Designing a minibinder for Streptococcus halichoeri dihydroneopterin aldolase

How can a small helical protein grip a surface where hydrophobic side chains lie among charges and exposed backbone groups? This site on dihydroneopterin aldolase asks a binder to cover leucine, valine and proline while leaving their polar neighbours with partners or water.

Target sequence: MDKILLNGCRYYGYHGALKEENVLGQIFVIDLELGLDLTPAGRSDQVEDTVHYGLVYETIQKEVEQTRHQLIEHLAETICQQLFREYALIQTICITIRKENPPIAGHYDSVGIYLERSR

Starting binder, 93 residues: EDDDDDDDDEDEEEIVKEIVKAAEEKLQDYDISDVSEEKLDEIAEKAKEKFKYMRRYFSRQGGGRFTRRSREELRLKLKSWINKEILQFLLYQ

Folding the sequences together gives this model.
Amino acid sequence: MDKILLNGCRYYGYHGALKEENVLGQIFVIDLELGLDLTPAGRSDQVEDTVHYGLVYETIQKEVEQTRHQLIEHLAETICQQLFREYALIQTICITIRKENPPIAGHYDSVGIYLERSR
Amino acid sequence: EDDDDDDDDEDEEEIVKEIVKAAEEKLQDYDISDVSEEKLDEIAEKAKEKFKYMRRYFSRQGGGRFTRRSREELRLKLKSWINKEILQFLLYQ
């Protein structure tokens, strides 16, 4: 299935199960793969035949910045369902959400989750 | 000449102090911890060095100019870094 890619989308958010995370916040990095048939847009050269990734970026921003969830799994689910509601063309979504400041000891760049959802 | 980048002259010390003060106030408002003034000063000094390095890097990428957009991005990265240092201290002191 053809894909639209949004990689390395960075947002400042306050999600987390720990109070310090909810108070101080951190950067969340989101990768997104939108599965849809790109043949119509590729043949027509018409913007209405595809999904506008700039608007998708703004939808994600709203969900990350205007909510506060304990789990990034729930944030990911919420983003997927919102995108399915807003964009009928999207058939599948692959999403990765990473925390840059997880409240755990260790030597790593980030921790995160990966989800796949279908319409 | 018109100074469209009036933020180029902003003192990194003032930016760091603002971020650290905001973090301290939030922690106090939620009664989370007593982070010593000494520890906050230590974090602030490290943050100033990190800011200088990042600013020089962005200036090279922008032809020697530190733009408003680059400054805003750097402020958010610095905020995230400062809050990470505070969080690590609170968890592992």

At the start, the binder's first helix and the following loop meet target K19, E20, V23 and L24. Its third helix runs past target Y12 and I27 to the loop spanning N101 to A105. All structures and changes in binding here are computed, not measured. Mutations always refer to the binder, and each variant is built on and compared with the baseline, the best design so far.

1. Does K84N+L91A confer improved recognition of the target? Prediction: No, recognition worsens. In the baseline's third helix, K84 rests against target N101 and L91 against target P103. With both shortened, the binder cannot be placed reliably. Reduced packing on this loop is a plausible cause, but neither mutation can be blamed individually.

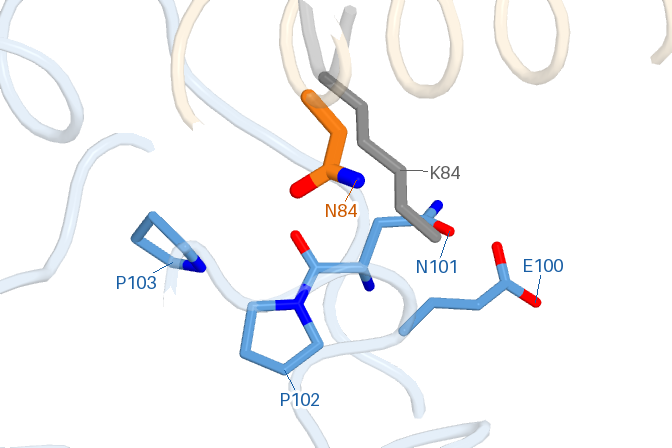
K84N is shown near target E100, N101, P102 and P103, with the old side chain gray, the new one orange and target residues blue. Here and below, any dashes link polar atoms that lie close in one sampled model; the discussion ignores those that don't recur across predictions.

2. Would dropping K26V from the panel mean missing a better binder? Prediction: No, drop it; binding declines. Binder K26, in the first helix, lies against target V23, and the variant has no dependable bound arrangement. Valine has less reach and favors helices less than lysine, and either could matter.

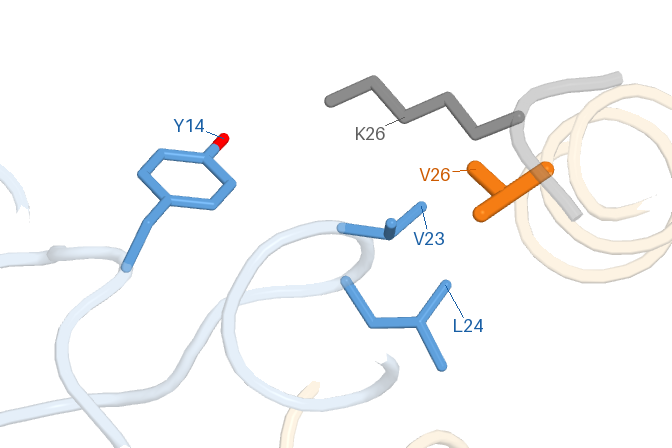
K26V is shown with target Y14, V23 and L24.

3. Could you tell me whether L76A improves affinity for the target? Prediction: No, affinity drops. Binder L76, in the third helix, only grazes target Y12 and I27, yet alanine leaves the binding geometry uncertain. Such light contacts do not readily explain the loss.

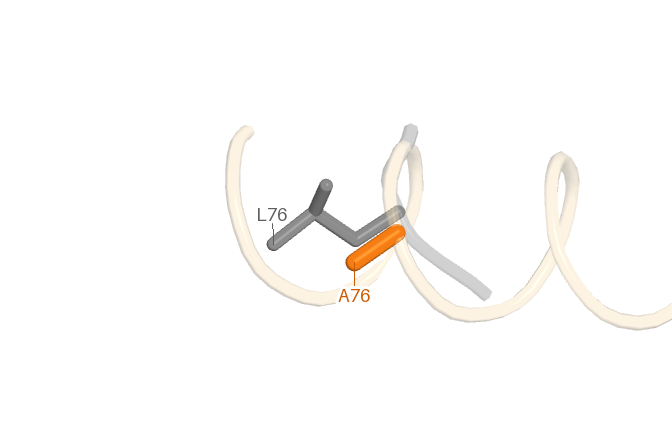
L76A is shown with no target residue near enough to draw.

4. Does the N83S variant show enhanced affinity over the baseline? Prediction: Yes, enhanced. At this third-helix position, both asparagine and serine hydrogen-bond to target Y12 and the backbone of L24, and both pack against L24. Nearby, binder S80 gains contact with target Y12, so the smaller side chain may let the helix settle while preserving its polar partners. N83S joins the baseline.

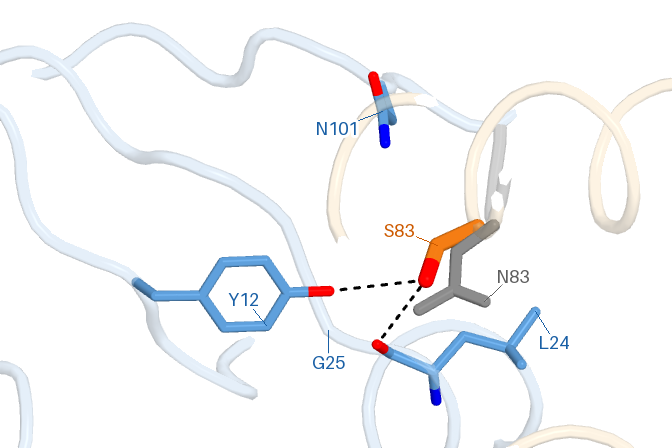
N83S is shown with target Y12, L24, G25 and N101.

5. Does L87I damage binding to the target? Prediction: It doesn't; binding improves greatly. In the baseline, third-helix L87 packs against target E20, whereas isoleucine also reaches E21, L24 and P103. New hydrogen bonds link binder K26 to target Y14, binder S80 to target N101, and binder Q88 to the target's P103 backbone. Branching closer to the main chain apparently fits better between the target's helix and loop. L87I is carried forward with N83S.

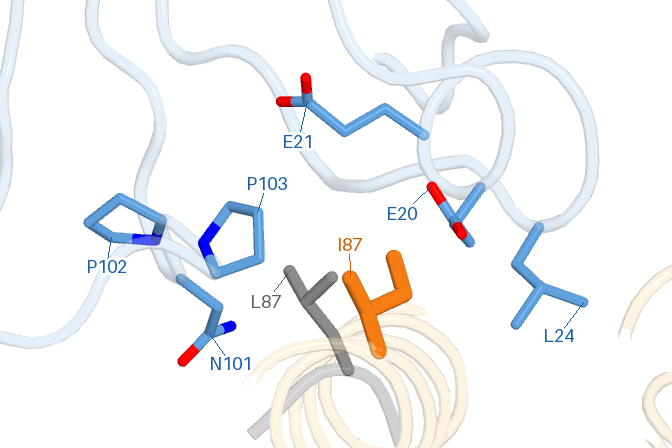
L87I is shown with target E20, E21, L24 and N101 to P103.

6. What happens to binding if we go with L91K? Prediction: It gets weaker. Binder L91 now brushes target L18, E20, P103 and I104. Lysine forms a salt bridge with E20, but the bridge from binder K77 to target E100 disappears, as do hydrogen bonds to target Y14 and N101. The new charge pair seems too little to repay those losses.

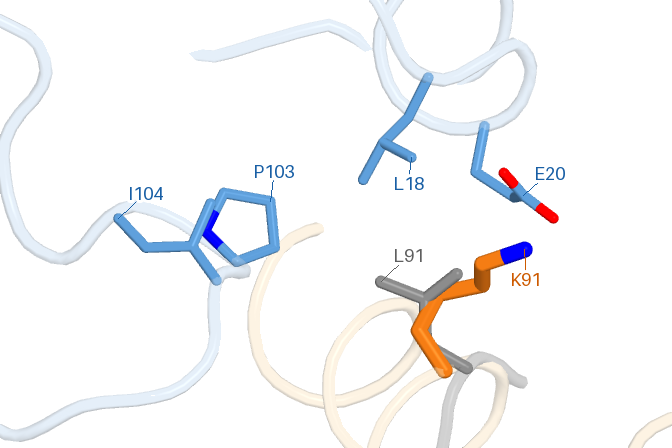
L91K is shown with target L18, E20, P103 and I104.

7. Does Q88F confer improved recognition of the target? Prediction: No, recognition worsens. Binder Q88, in the third helix, lies against target P103 and hydrogen-bonds to its backbone. Phenylalanine keeps the packing but cannot make that bond, and binder S80 loses its bond to target N101. This loop appears to need a polar partner as well as cover.

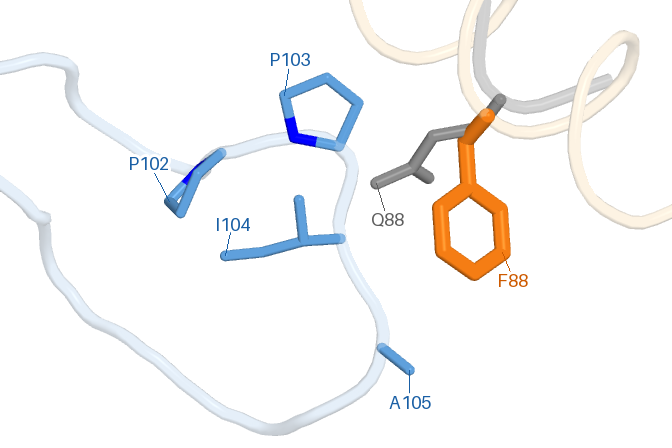
Q88F is shown with target P102, P103, I104 and A105.

8. Would leaving out K77A mean missing a better binder? Prediction: No, leave it out; binding declines sharply. Although close to the like charge of target R10, third-helix K77 contacts target I27 and forms a salt bridge with E100. Alanine lacks both the reach and the charge, which may be why no reliable complex emerges.

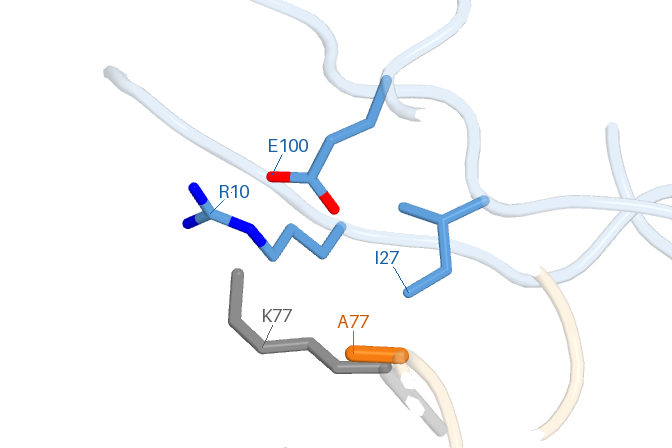
K77A is overlaid on the earlier design's pose, beside target R10, I27 and E100.

9. Could you tell me whether I87L+Q88E improves affinity? Prediction: No, affinity drops steeply. Leucine keeps contact with target E20 and P103 but gives up E21 and L24. Glutamate loses glutamine's hold on target P103 and finds no lasting partner. Variant 5 suggests that reverting to leucine is costly by itself, so the share due to Q88E is unknown.

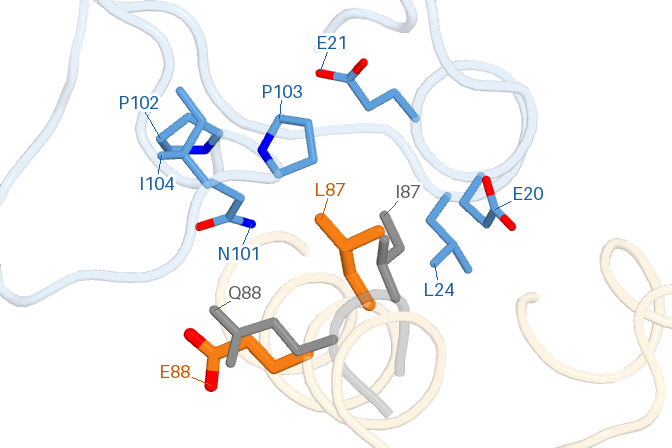
I87L+Q88E is shown with target E20, E21, L24 and N101 to I104.

10. Does the A23S variant show enhanced affinity over the baseline? Prediction: No, diminished. Either residue at this first-helix position only skims target L24. Elsewhere, binder K84 gains contact with target P103, while binder S80 loses its hydrogen bond to target N101. The local contacts offer no explanation, though the added hydroxyl might disturb the binder's own packing.

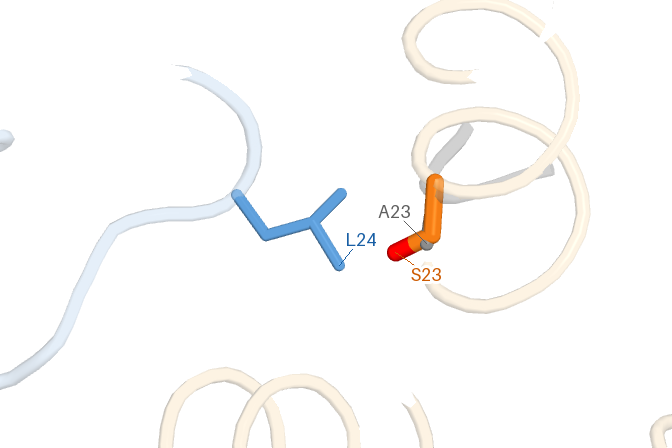
A23S is shown with target L24.

11. Does I87F damage binding to the target? Prediction: It does; binding suffers badly. Like isoleucine, phenylalanine touches target E20, E21, L24 and P103. Some contacts appear nearby, but binder S83 stops packing against target L24, binder Q88 loses its bond to the target's P103 backbone, and binder K77 loses its salt bridge. The larger ring probably displaces its neighbours.

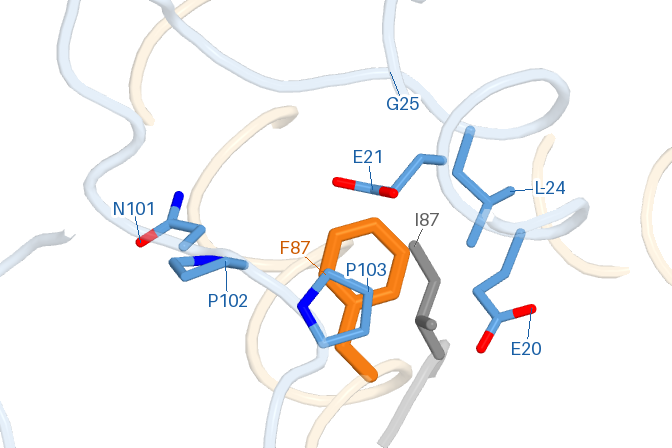
I87F is shown with target E20, E21, L24, G25 and N101 to P103.

12. What happens to binding with L76F? Prediction: It gets much weaker. In the current baseline, binder L76 sits against target Y12, while the phenylalanine variant has no trustworthy placement. Since alanine also does worse here, leucine may offer enough bulk to support the interface without crowding it.

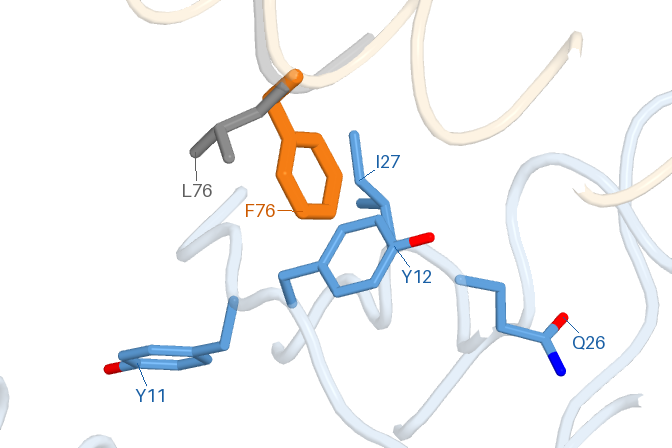
L76F is overlaid on the earlier design's pose, beside target Y11, Y12, Q26 and I27.

13. Does L91F confer improved recognition of the target? Prediction: No, recognition worsens greatly. The ring presses against target L18 and E20, which leucine only brushes. However, binder L76 loses its packing against target Y12, and binder Q88 its bond to the target's P103 backbone. As with lysine here, a local gain seems to unsettle the wider interface.

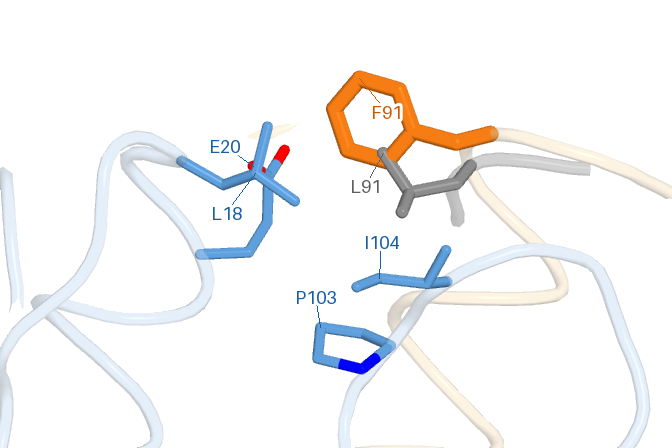
L91F is shown with target L18, E20, P103 and I104.

14. Would dropping K79R mean missing a better binder? Prediction: No, it binds about the same. Third-helix K79 lies against target Y12. Arginine preserves that contact and adds a hydrogen bond to target Y14, perhaps worth little more than the bonds to water it replaces. The baseline keeps lysine.

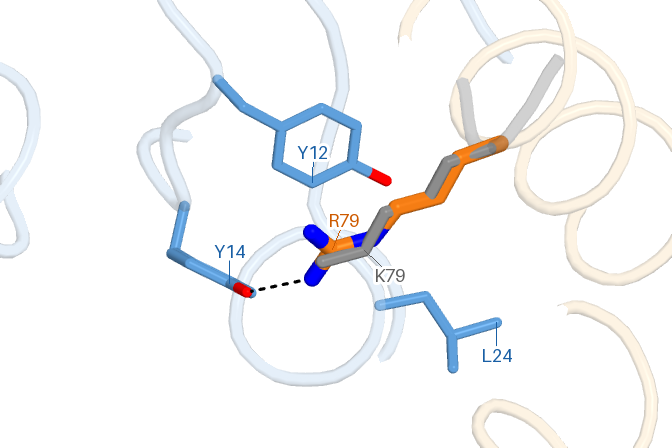
K79R is shown with target Y12, Y14 and L24.

15. Could you tell me whether E73H+K84N improves affinity? Prediction: No, affinity falls sharply. In the baseline's third helix, E73 just reaches target R10 and K84 rests on target N101. The variant's bound position is uncertain. K84N has now appeared in two unfavorable pairs, which casts suspicion on it without isolating its effect.

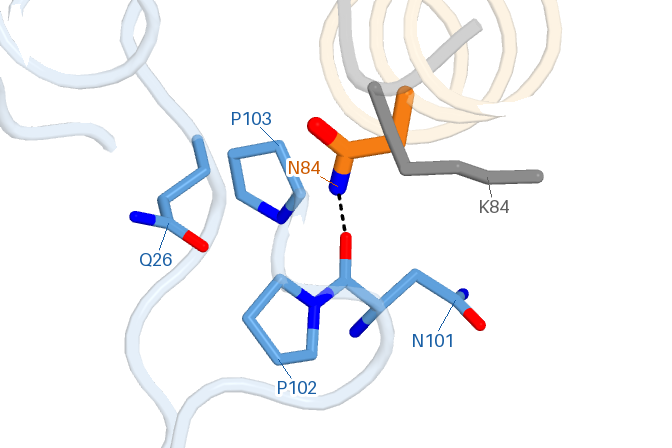
K84N is shown with target Q26, N101, P102 and P103.

16. Does the K79F variant show enhanced affinity over the baseline? Prediction: No, greatly diminished. A ring might seem a natural partner for target Y12, which binder K79 contacts, but no convincing complex results. Given that arginine is tolerated, this position probably suits a long, flexible, positively charged side chain.

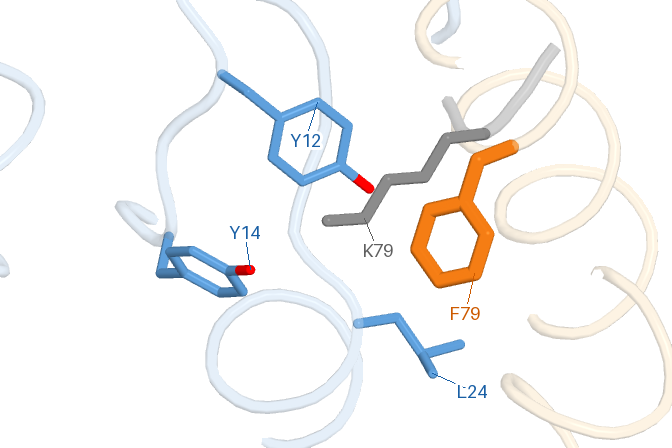
K79F is shown with target Y12, Y14 and L24.

17. Does L76Y damage binding to the target? Prediction: It does, severely. Replacing the leucine beside target Y12 again leaves the binder without a reliable placement. Tyrosine and phenylalanine both fare poorly, suggesting that the difficulty is the bulky ring they share.

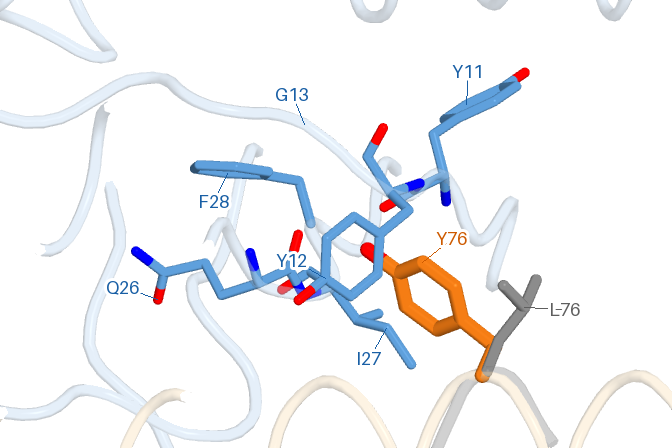
L76Y is overlaid on the earlier design's pose, beside target Y11 to G13 and Q26 to F28.

18. What happens to binding if we go with Y30H+Y57E? Prediction: It improves. In the first helix, histidine keeps tyrosine's contact with target V23 and adds a backbone hydrogen bond with target K19. Binder position 57, in the second helix, has no persistent target contact before or after. Binder K77 gains packing against target R10 and loses its salt bridge to E100. H30 offers the more direct explanation, but an indirect effect of E57 remains possible. Both mutations join the baseline.

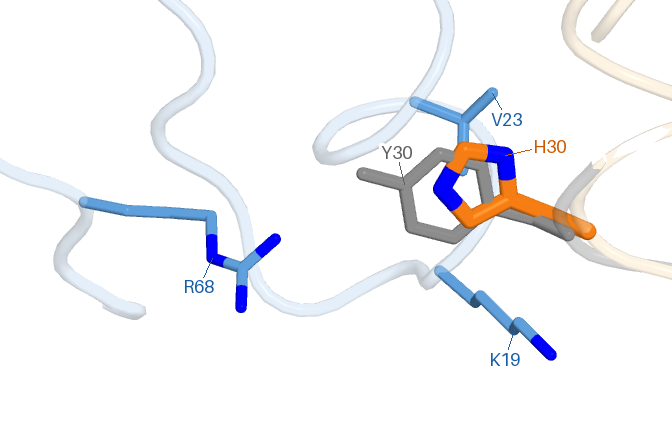
Y30H is shown with target K19, V23 and R68.

19. Does I32L confer improved recognition of the target? Prediction: No; recognition is essentially unaffected. Either residue in this binder loop covers target K19, E20 and V23. Hydrogen bonds from binder K26 to target Y14 and from binder H30 to target K19 vanish at no evident cost, suggesting that neither is essential. The baseline keeps isoleucine.

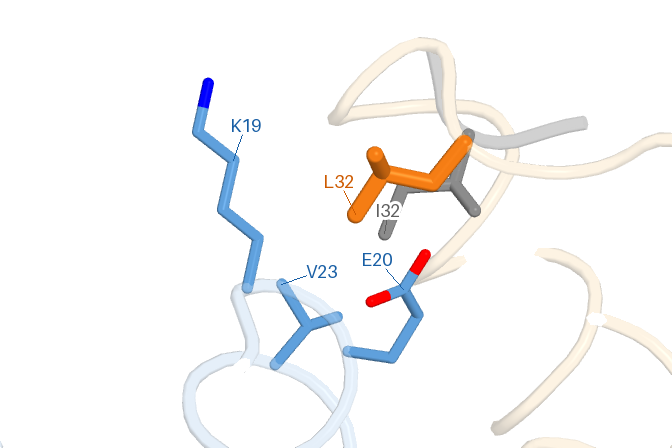
I32L is shown with target K19, E20 and V23.

The best design overall carries Y30H+Y57E+N83S+L87I. It is predicted to bind far better than the starting design, and its interface is modelled with confidence.

Final sequence: EDDDDDDDDEDEEEIVKEIVKAAEEKLQDHDISDVSEEKLDEIAEKAKEKFKYMRREFSRQGGGRFTRRSREELRLKLKSWISKEIIQFLLYQ

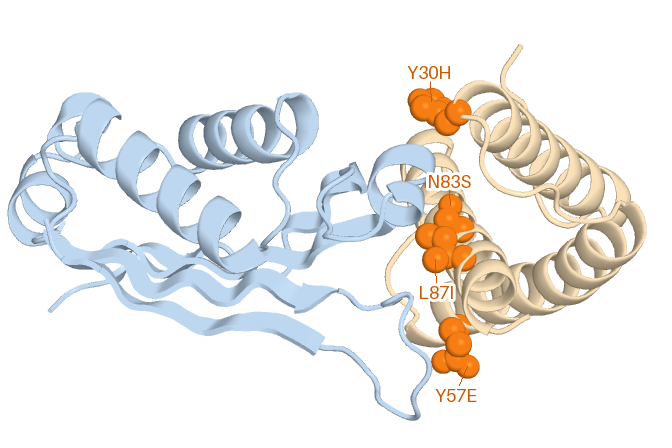
The whole final complex is shown with the target pale blue, the binder pale orange and side chains that differ from the start as orange spheres.

What does this target want from a binder? The predictions favor a closely fitted third helix. Isoleucine at binder position 87 gives the clearest gain, spanning target E20, E21, L24 and P103, and a small serine at 83 suits the space by target Y12 and L24. They also favor keeping binder L76 and L91, the long lysine at 77, lysine or arginine at 79, and glutamine at 88 to bond with the target loop's backbone. Binder S80, K84 and Y92 contact that loop too, though none is varied alone.

Across from target K19 and V23, the predictions accept isoleucine or leucine at binder position 32 and favor histidine at 30 when accompanied by glutamate at 57. They disfavor phenylalanine at binder positions 76, 79, 87, 88 and 91, tyrosine at 76, alanine at 76 or 77, valine at 26, serine at 23 and lysine at 91. Overall, they favor modest changes in shape that preserve the surrounding contacts over added bulk or a new salt bridge made at those contacts' expense.